# Interface substitutions in a minibinder against a DUF3303 protein

Target, a DUF3303 domain-containing protein from Chloroflexota: MVTMAIERLEWLKWQLAQGWRVESPVIERTLYYSLPGQESTFEFILRHEQGCQVVAIPDCPELHTFIKAHALAVASA

Starting design, an 83-residue minibinder: SRKEAIFLTILLALARIRNALDHLDELDPDDPEIKDLRKAYKRFAKDDKNPEILEKVLAFQREVTAIAKERHREARERLAAQQ

This is the structural model for those sequences.
């Protein structure tokens, strides 16, 4: 099943291909209102000369692989 | 700069509101209250470069978060009652 998390992660990868950069650290936020099992999101700040974007991506295994591959630090909110 | 910090704060709040609305849609699909909240979200998102919306967006974030927390609690209680 394709999840919203995977779709948002693919969108994020596409932004990087267009020259956007992820600001480190990535902010992990605990959700107390999700059912069931999705208790964290990761907030990404993207910077480019022309602007700034923010995307929140629900936790998933693919996201952890992405964070590790890009050596992104994670800070808990 | 202060203006950049305000803009970033608005963007973060909007991202958090969007995520909470998505979880609410998963919990209560096609709920008219959630649809109205999403309409309000869209109005703020169109005006996200306006620093004057900061306090209103933060208040909206608190409102949507509180609704999400309460409905999640109710849904957990319904699931527990079915056990």

The site spans three parts of the target: a strand surface bearing hydrophobic Ile45, Cys52 and Val54 beside charged Arg29 and Glu43, a helix presenting Met4 and Arg8, and a loop containing Tyr33, Ser34 and Leu35. Binder helix 1 reaches all three, while helix 3 meets the loop.

All structures and effects on binding described here are computed predictions, not measurements. Each round is compared with the working design, the best up to that point.

## Round 1: Asp22Glu

Asp22Glu scores below the starting design. In helix 1, glutamate keeps aspartate's contact with target Met4 and its salt bridge to target Arg8, but binder Asn19 loses its hydrogen bond to that arginine. The extra methylene may disturb the local geometry even though charge is conserved.

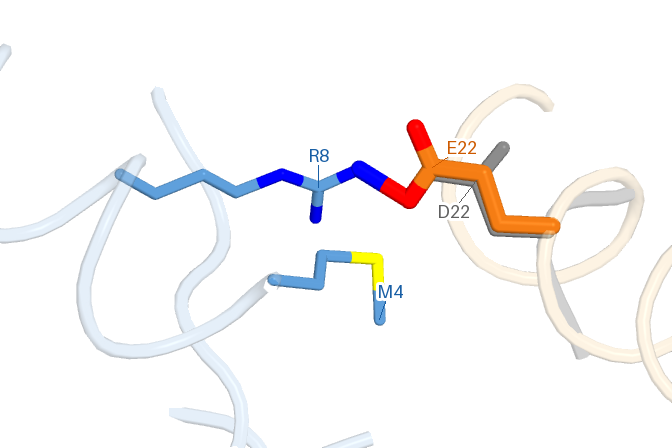
Asp22Glu beside target Met4 and Arg8, with the old side chain gray, the new one orange and target residues blue. Only one of the repeated predictions is pictured each time, with dashes for its possible hydrogen bonds; a bond that most other predictions lack is treated as absent in the text.

## Round 2: Asp22Asn+Lys69Glu

Asp22Asn+Lys69Glu scores far below the working design. The variant cannot be placed reliably, so its contacts are unknown. Asparagine lacks the charge that pairs with target Arg8, a plausible cost, but the charge reversal at binder Lys69, which grazes target Tyr33 from helix 3, may also contribute.

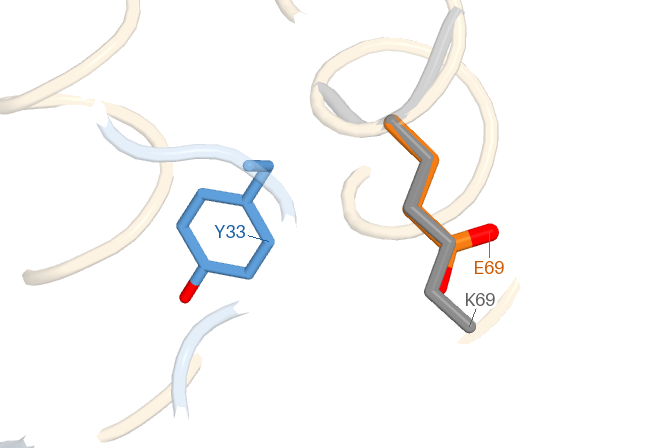
Lys69Glu near target Tyr33, with the variant superimposed on the earlier pose.

## Round 3: Leu8Tyr+Arg16Lys

With Leu8Tyr+Arg16Lys, the score drops far below that of the working design, and no dependable binding mode emerges. In helix 1, Leu8 originally rests against target Ile45, and Arg16 forms a salt bridge with target Glu43. Tyrosine may be too bulky, or lysine may fail to reproduce arginine's broad hydrogen-bonding head.

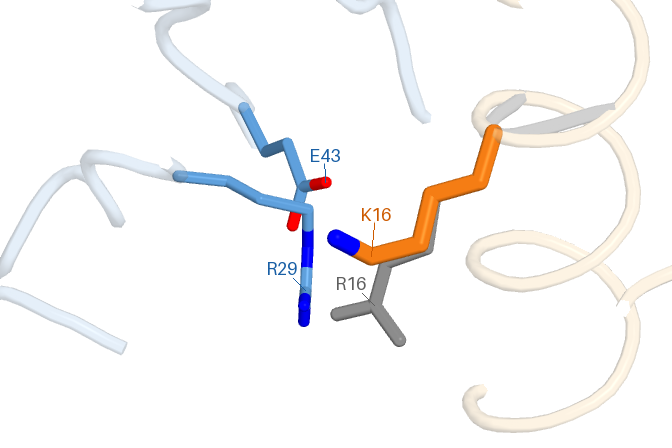
Arg16Lys near target Arg29 and Glu43, with the variant overlaid on the earlier pose.

## Round 4: Arg16Leu+His23Val

The Arg16Leu+His23Val variant scores far below the working design, and its placement is uncertain. Leucine cannot form the salt bridge to target Glu43, and valine removes the helix 1 ring that lies against target Tyr33 and Ser34. Either loss could be responsible.

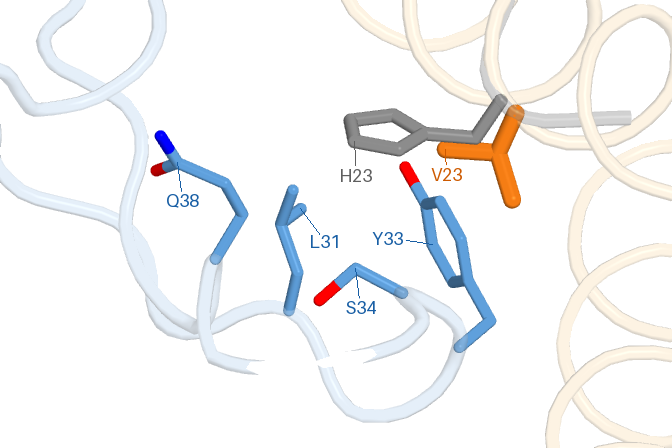
His23Val near target Leu31, Tyr33 and Ser34, with the variant set onto the earlier pose.

## Round 5: Arg16Lys+Lys69Arg

Arg16Lys+Lys69Arg comes in far below the working design. Both substitutions preserve charge, yet the complex is no longer predicted with confidence. Side-chain shape therefore seems to matter, either beside target Glu43 or near target Tyr33.

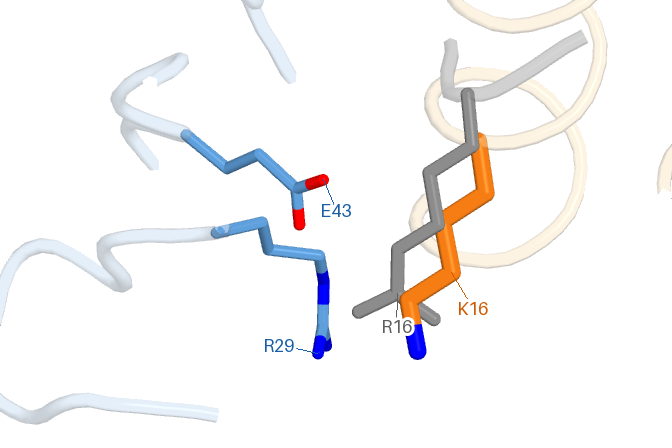
Arg16Lys with target Arg29 and Glu43.

## Round 6: Arg16Met+Arg18Ser

Arg16Met+Arg18Ser scores far below the working design and gives no trustworthy pose. These helix 1 arginines sit near like charges, target Arg29 and Arg8 respectively, so removing them should ease repulsion. Any such relief appears outweighed, perhaps by the loss of the salt bridge to target Glu43.

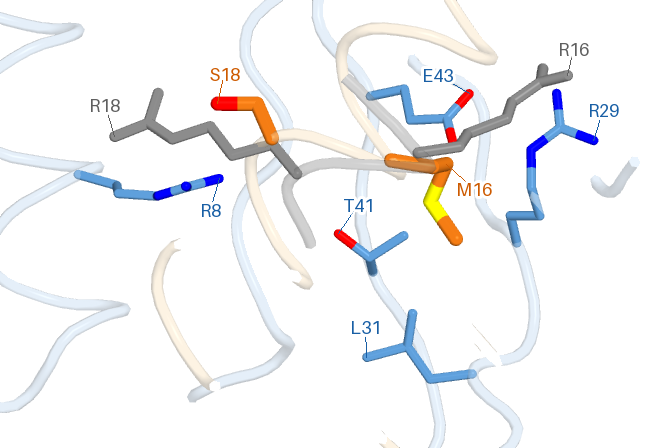
Arg16Met+Arg18Ser with target Arg8, Arg29 and Glu43.

## Round 7: Arg18Ile+Arg76Pro

Arg18Ile+Arg76Pro scores below the working design, which is still the starting sequence. Isoleucine removes a positive charge near target Arg8 but only brushes that residue. Proline gives up the contact between binder Arg76 and target Leu35, and may also destabilize helix 3.

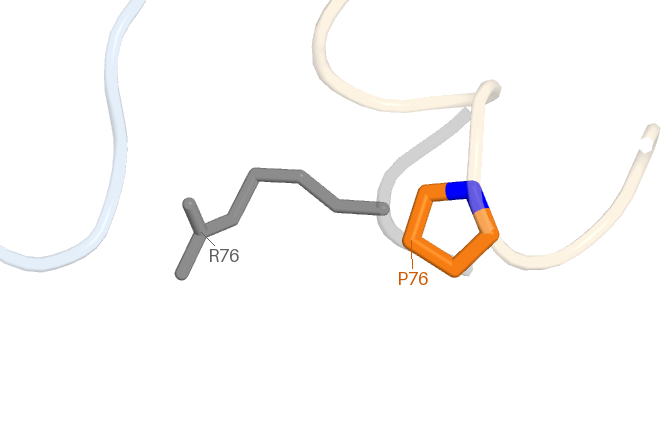
Arg76Pro, with the old binder superimposed on the new pose.

## Round 8: Phe7Asp+Glu26Met

Phe7Asp+Glu26Met scores far above the working design, and both helix 1 substitutions are carried forward. Binder Phe7 only skims target Cys52, and its replacement has no consistent partner. Binder Glu26 likewise has none, whereas methionine settles against target Met1 and Met4. This added hydrophobic contact is a plausible source of the gain, although neither substitution is tested alone.

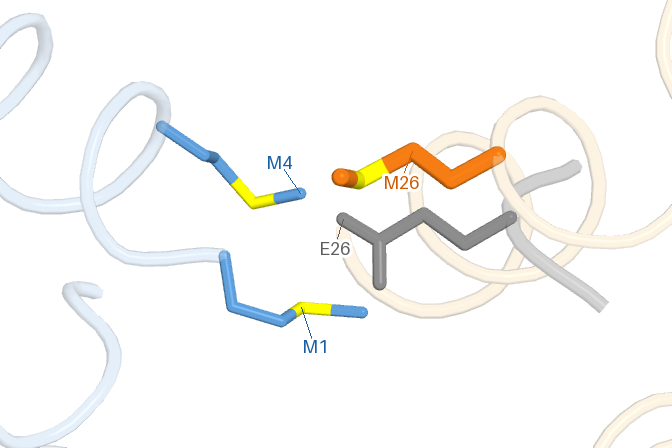
Glu26Met with target Met1 and Met4.

## Round 9: Leu12Met+His23Phe

Leu12Met+His23Phe falls below the new working design. At position 12 in helix 1, methionine meets target Val54 as leucine does. Binder His23 nestles among target Met1, Met4 and Tyr33, but phenylalanine retains only a marginal contact with Met1. Although binder Arg18 gains contact with target Arg8, target Tyr33 loses its hydrogen bonds with binder Asn19 and His72 and its contact with binder Thr65. This suggests a poorer fit along the loop.

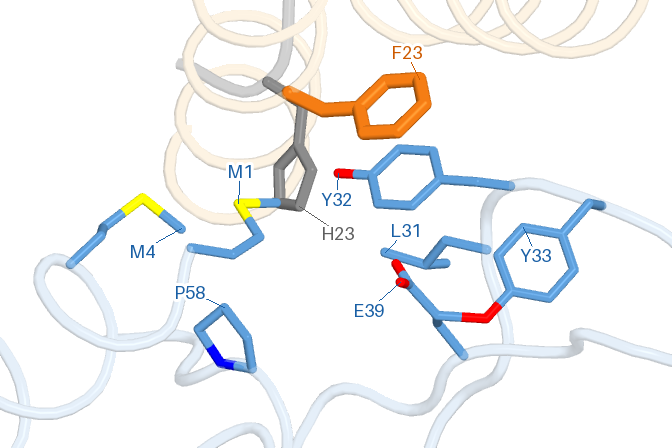
His23Phe among target Met1, Met4, Tyr33 and Glu39.

## Round 10: Arg16Gln+Arg76Gly

For Arg16Gln+Arg76Gly, the score lies far below that of the working design, and the binding geometry is unresolved. Neutral glutamine cannot make the salt bridge to target Glu43. Glycine removes a side chain that hydrogen-bonds to the backbone of target Ser34 and lies along Leu35 and Gly37 in the same loop. Both losses may contribute.

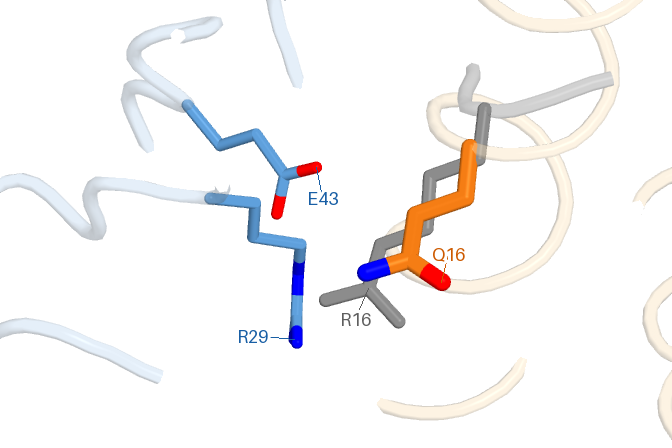
Arg16Gln with target Arg29 and Glu43.

## Round 11: Leu12Met+Arg18Asp

Leu12Met+Arg18Asp scores above the working design and replaces it. Methionine preserves the contact with target Val54, while binder Arg16 no longer presses against target Arg29. Aspartate makes little direct contact with target Arg8, but puts a negative charge where a repelling positive one stood. Better charge complementarity is a reasonable explanation, though methionine's share is not isolated.

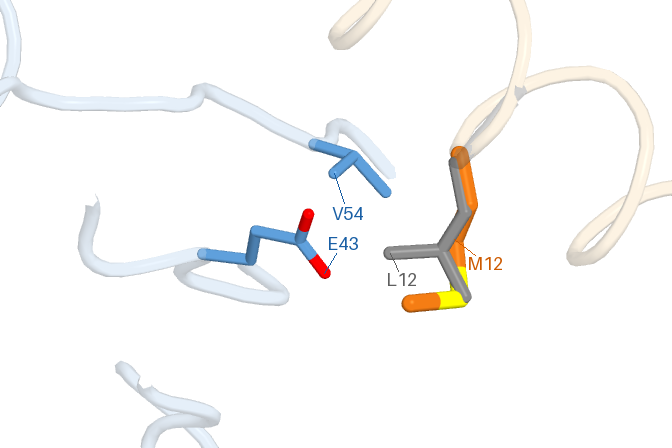
Leu12Met with target Glu43 and Val54.

## Round 12: Ala20Val+Lys69Trp

Ala20Val+Lys69Trp scores far below the working design, with no reliable placement on the target. Beforehand, Ala20 in helix 1 sits against target Tyr33, and binder Lys69 against target Tyr32. Both replacements add bulk, and either might crowd the loop.

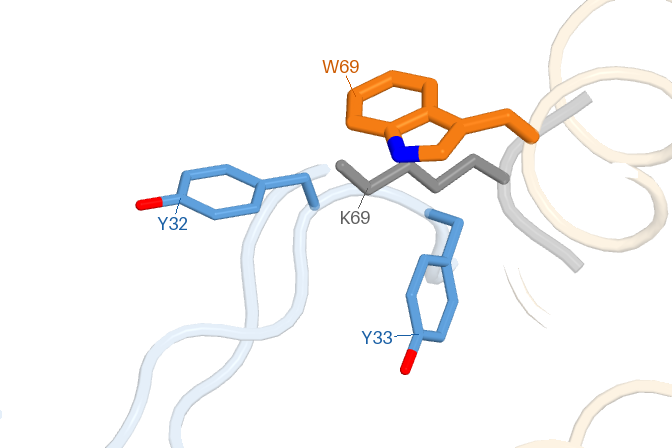
Lys69Trp with target Tyr32 and Tyr33.

## Round 13: Asn19Leu

Asn19Leu lifts the score above that of the working design and is retained. In helix 1, asparagine hydrogen-bonds to target Arg8 and Tyr33 and contacts target Ala56. Leucine forfeits the hydrogen bonds but fits against target Arg8, Thr41, Ala56 and Pro58, and binder Asp18 gains a salt bridge to the arginine. Broader nonpolar contact and the new ion pair apparently more than repay the loss.

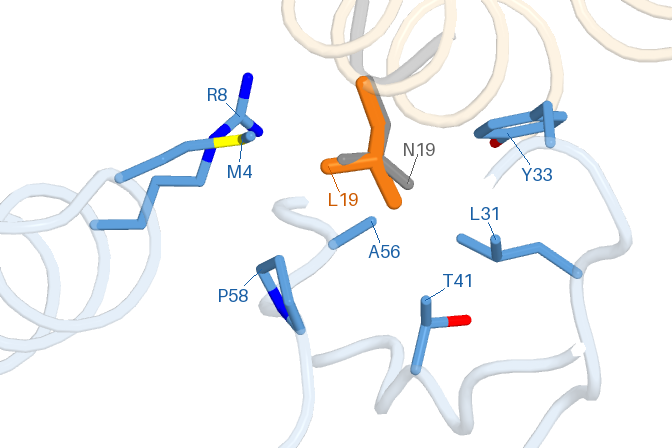
Asn19Leu among target Arg8, Tyr33, Thr41, Ala56 and Pro58.

## Round 14: Lys69Arg

Lys69Arg scores about level with the working design and is not adopted. Arginine keeps the contact with target Tyr32 and adds target Tyr33, without evident benefit. Its tolerance here points to Arg16Lys as the damaging substitution in round 5, although the surrounding sequence has since changed.

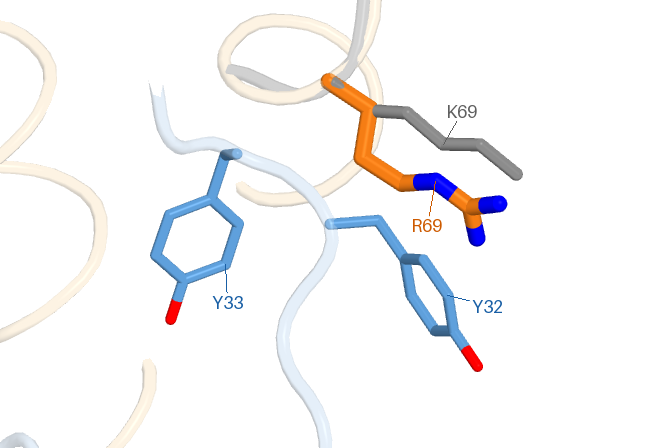
Lys69Arg with target Tyr32 and Tyr33.

## Round 15: Ala75Leu

Ala75Leu leaves the score essentially unchanged, so the working design keeps alanine. From helix 3, leucine makes fuller contact with target Leu35, which alanine scarcely reaches. Binder Leu27 loses its own contact with that residue, so one interaction may simply replace another.

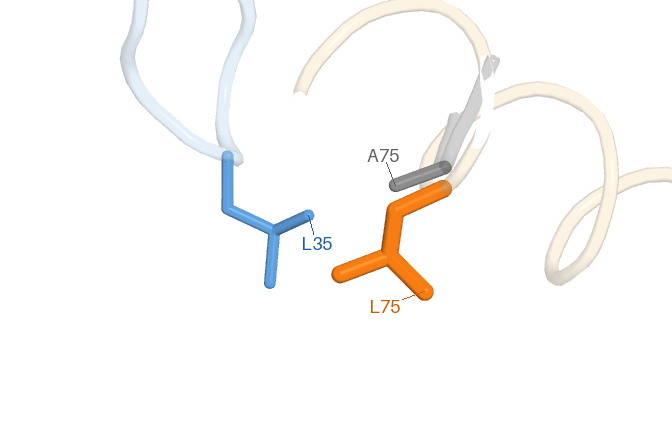
Ala75Leu with target Leu35.

## Round 16: Asp22Val

Asp22Val scores below the working design and is set aside. Valine still touches target Met4 but loses the salt bridge to target Arg8. Binder Leu19 and Met26 gain contacts with target Met4 and Met1 respectively, while binder Ala15 and His23 lose theirs with target Val55 and Met4. Together with rounds 1 and 2, this suggests that position 22 needs both negative charge and a short side chain.

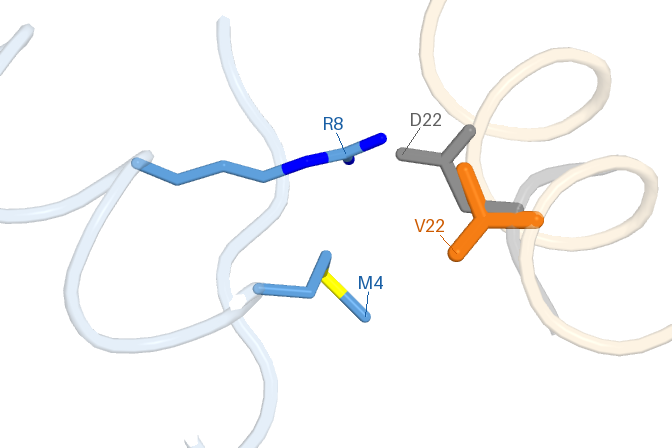
Asp22Val with target Met4 and Arg8.

## Final design

The best design overall comes from round 13 and carries Phe7Asp+Leu12Met+Arg18Asp+Asn19Leu+Glu26Met. It scores far above the start, and its interface is predicted with confidence.

Final sequence: SRKEAIDLTILMALARIDLALDHLDMLDPDDPEIKDLRKAYKRFAKDDKNPEILEKVLAFQREVTAIAKERHREARERLAAQQ

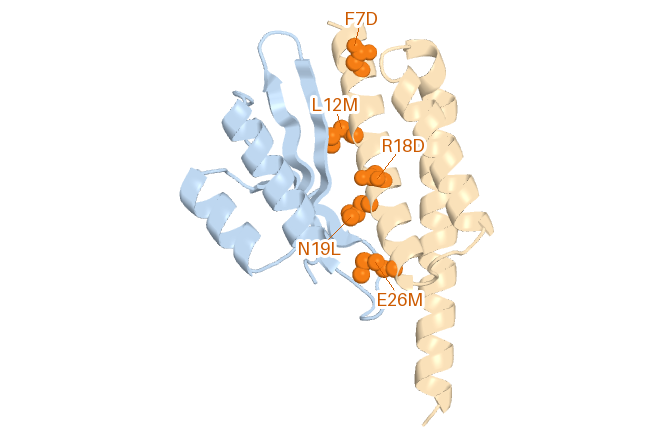
The final complex, with the target pale blue, the binder pale orange and side chains that differ from the start as orange spheres.

## What the target wants from a binder

Over the target strands, the predictions favor a binder with nonpolar side chains: Leu8, Leu11, Met12 and Ala15 cover the surface around target Val54, and leucine outperforms asparagine at binder position 19. Binder Arg16 appears to anchor this face through target Glu43, despite the nearby target Arg29. Every variant lacking it scores far lower, though each also carries a second substitution.

At the target helix, the favored arrangement pairs binder Asp18 and Asp22 with target Arg8 and sets binder Met26 against target Met4. Binder His23 links this region to the loop, touching target Met4 and Tyr33 and hydrogen-bonding to target Glu39. Along the loop, the best design keeps a small Ala20 and a nonpolar Leu27, with His72 and Arg76 hydrogen-bonding to the target backbone.

The predictions argue against replacing binder Arg16 and against lengthening or neutralizing Asp22. On the weaker evidence of paired substitutions, they also disfavor nonpolar replacements for His23, added bulk at position 20, glutamate or tryptophan at 69, and proline or glycine at 76. Extra loop contact from Lys69Arg or Ala75Leu brings no predicted gain in binding.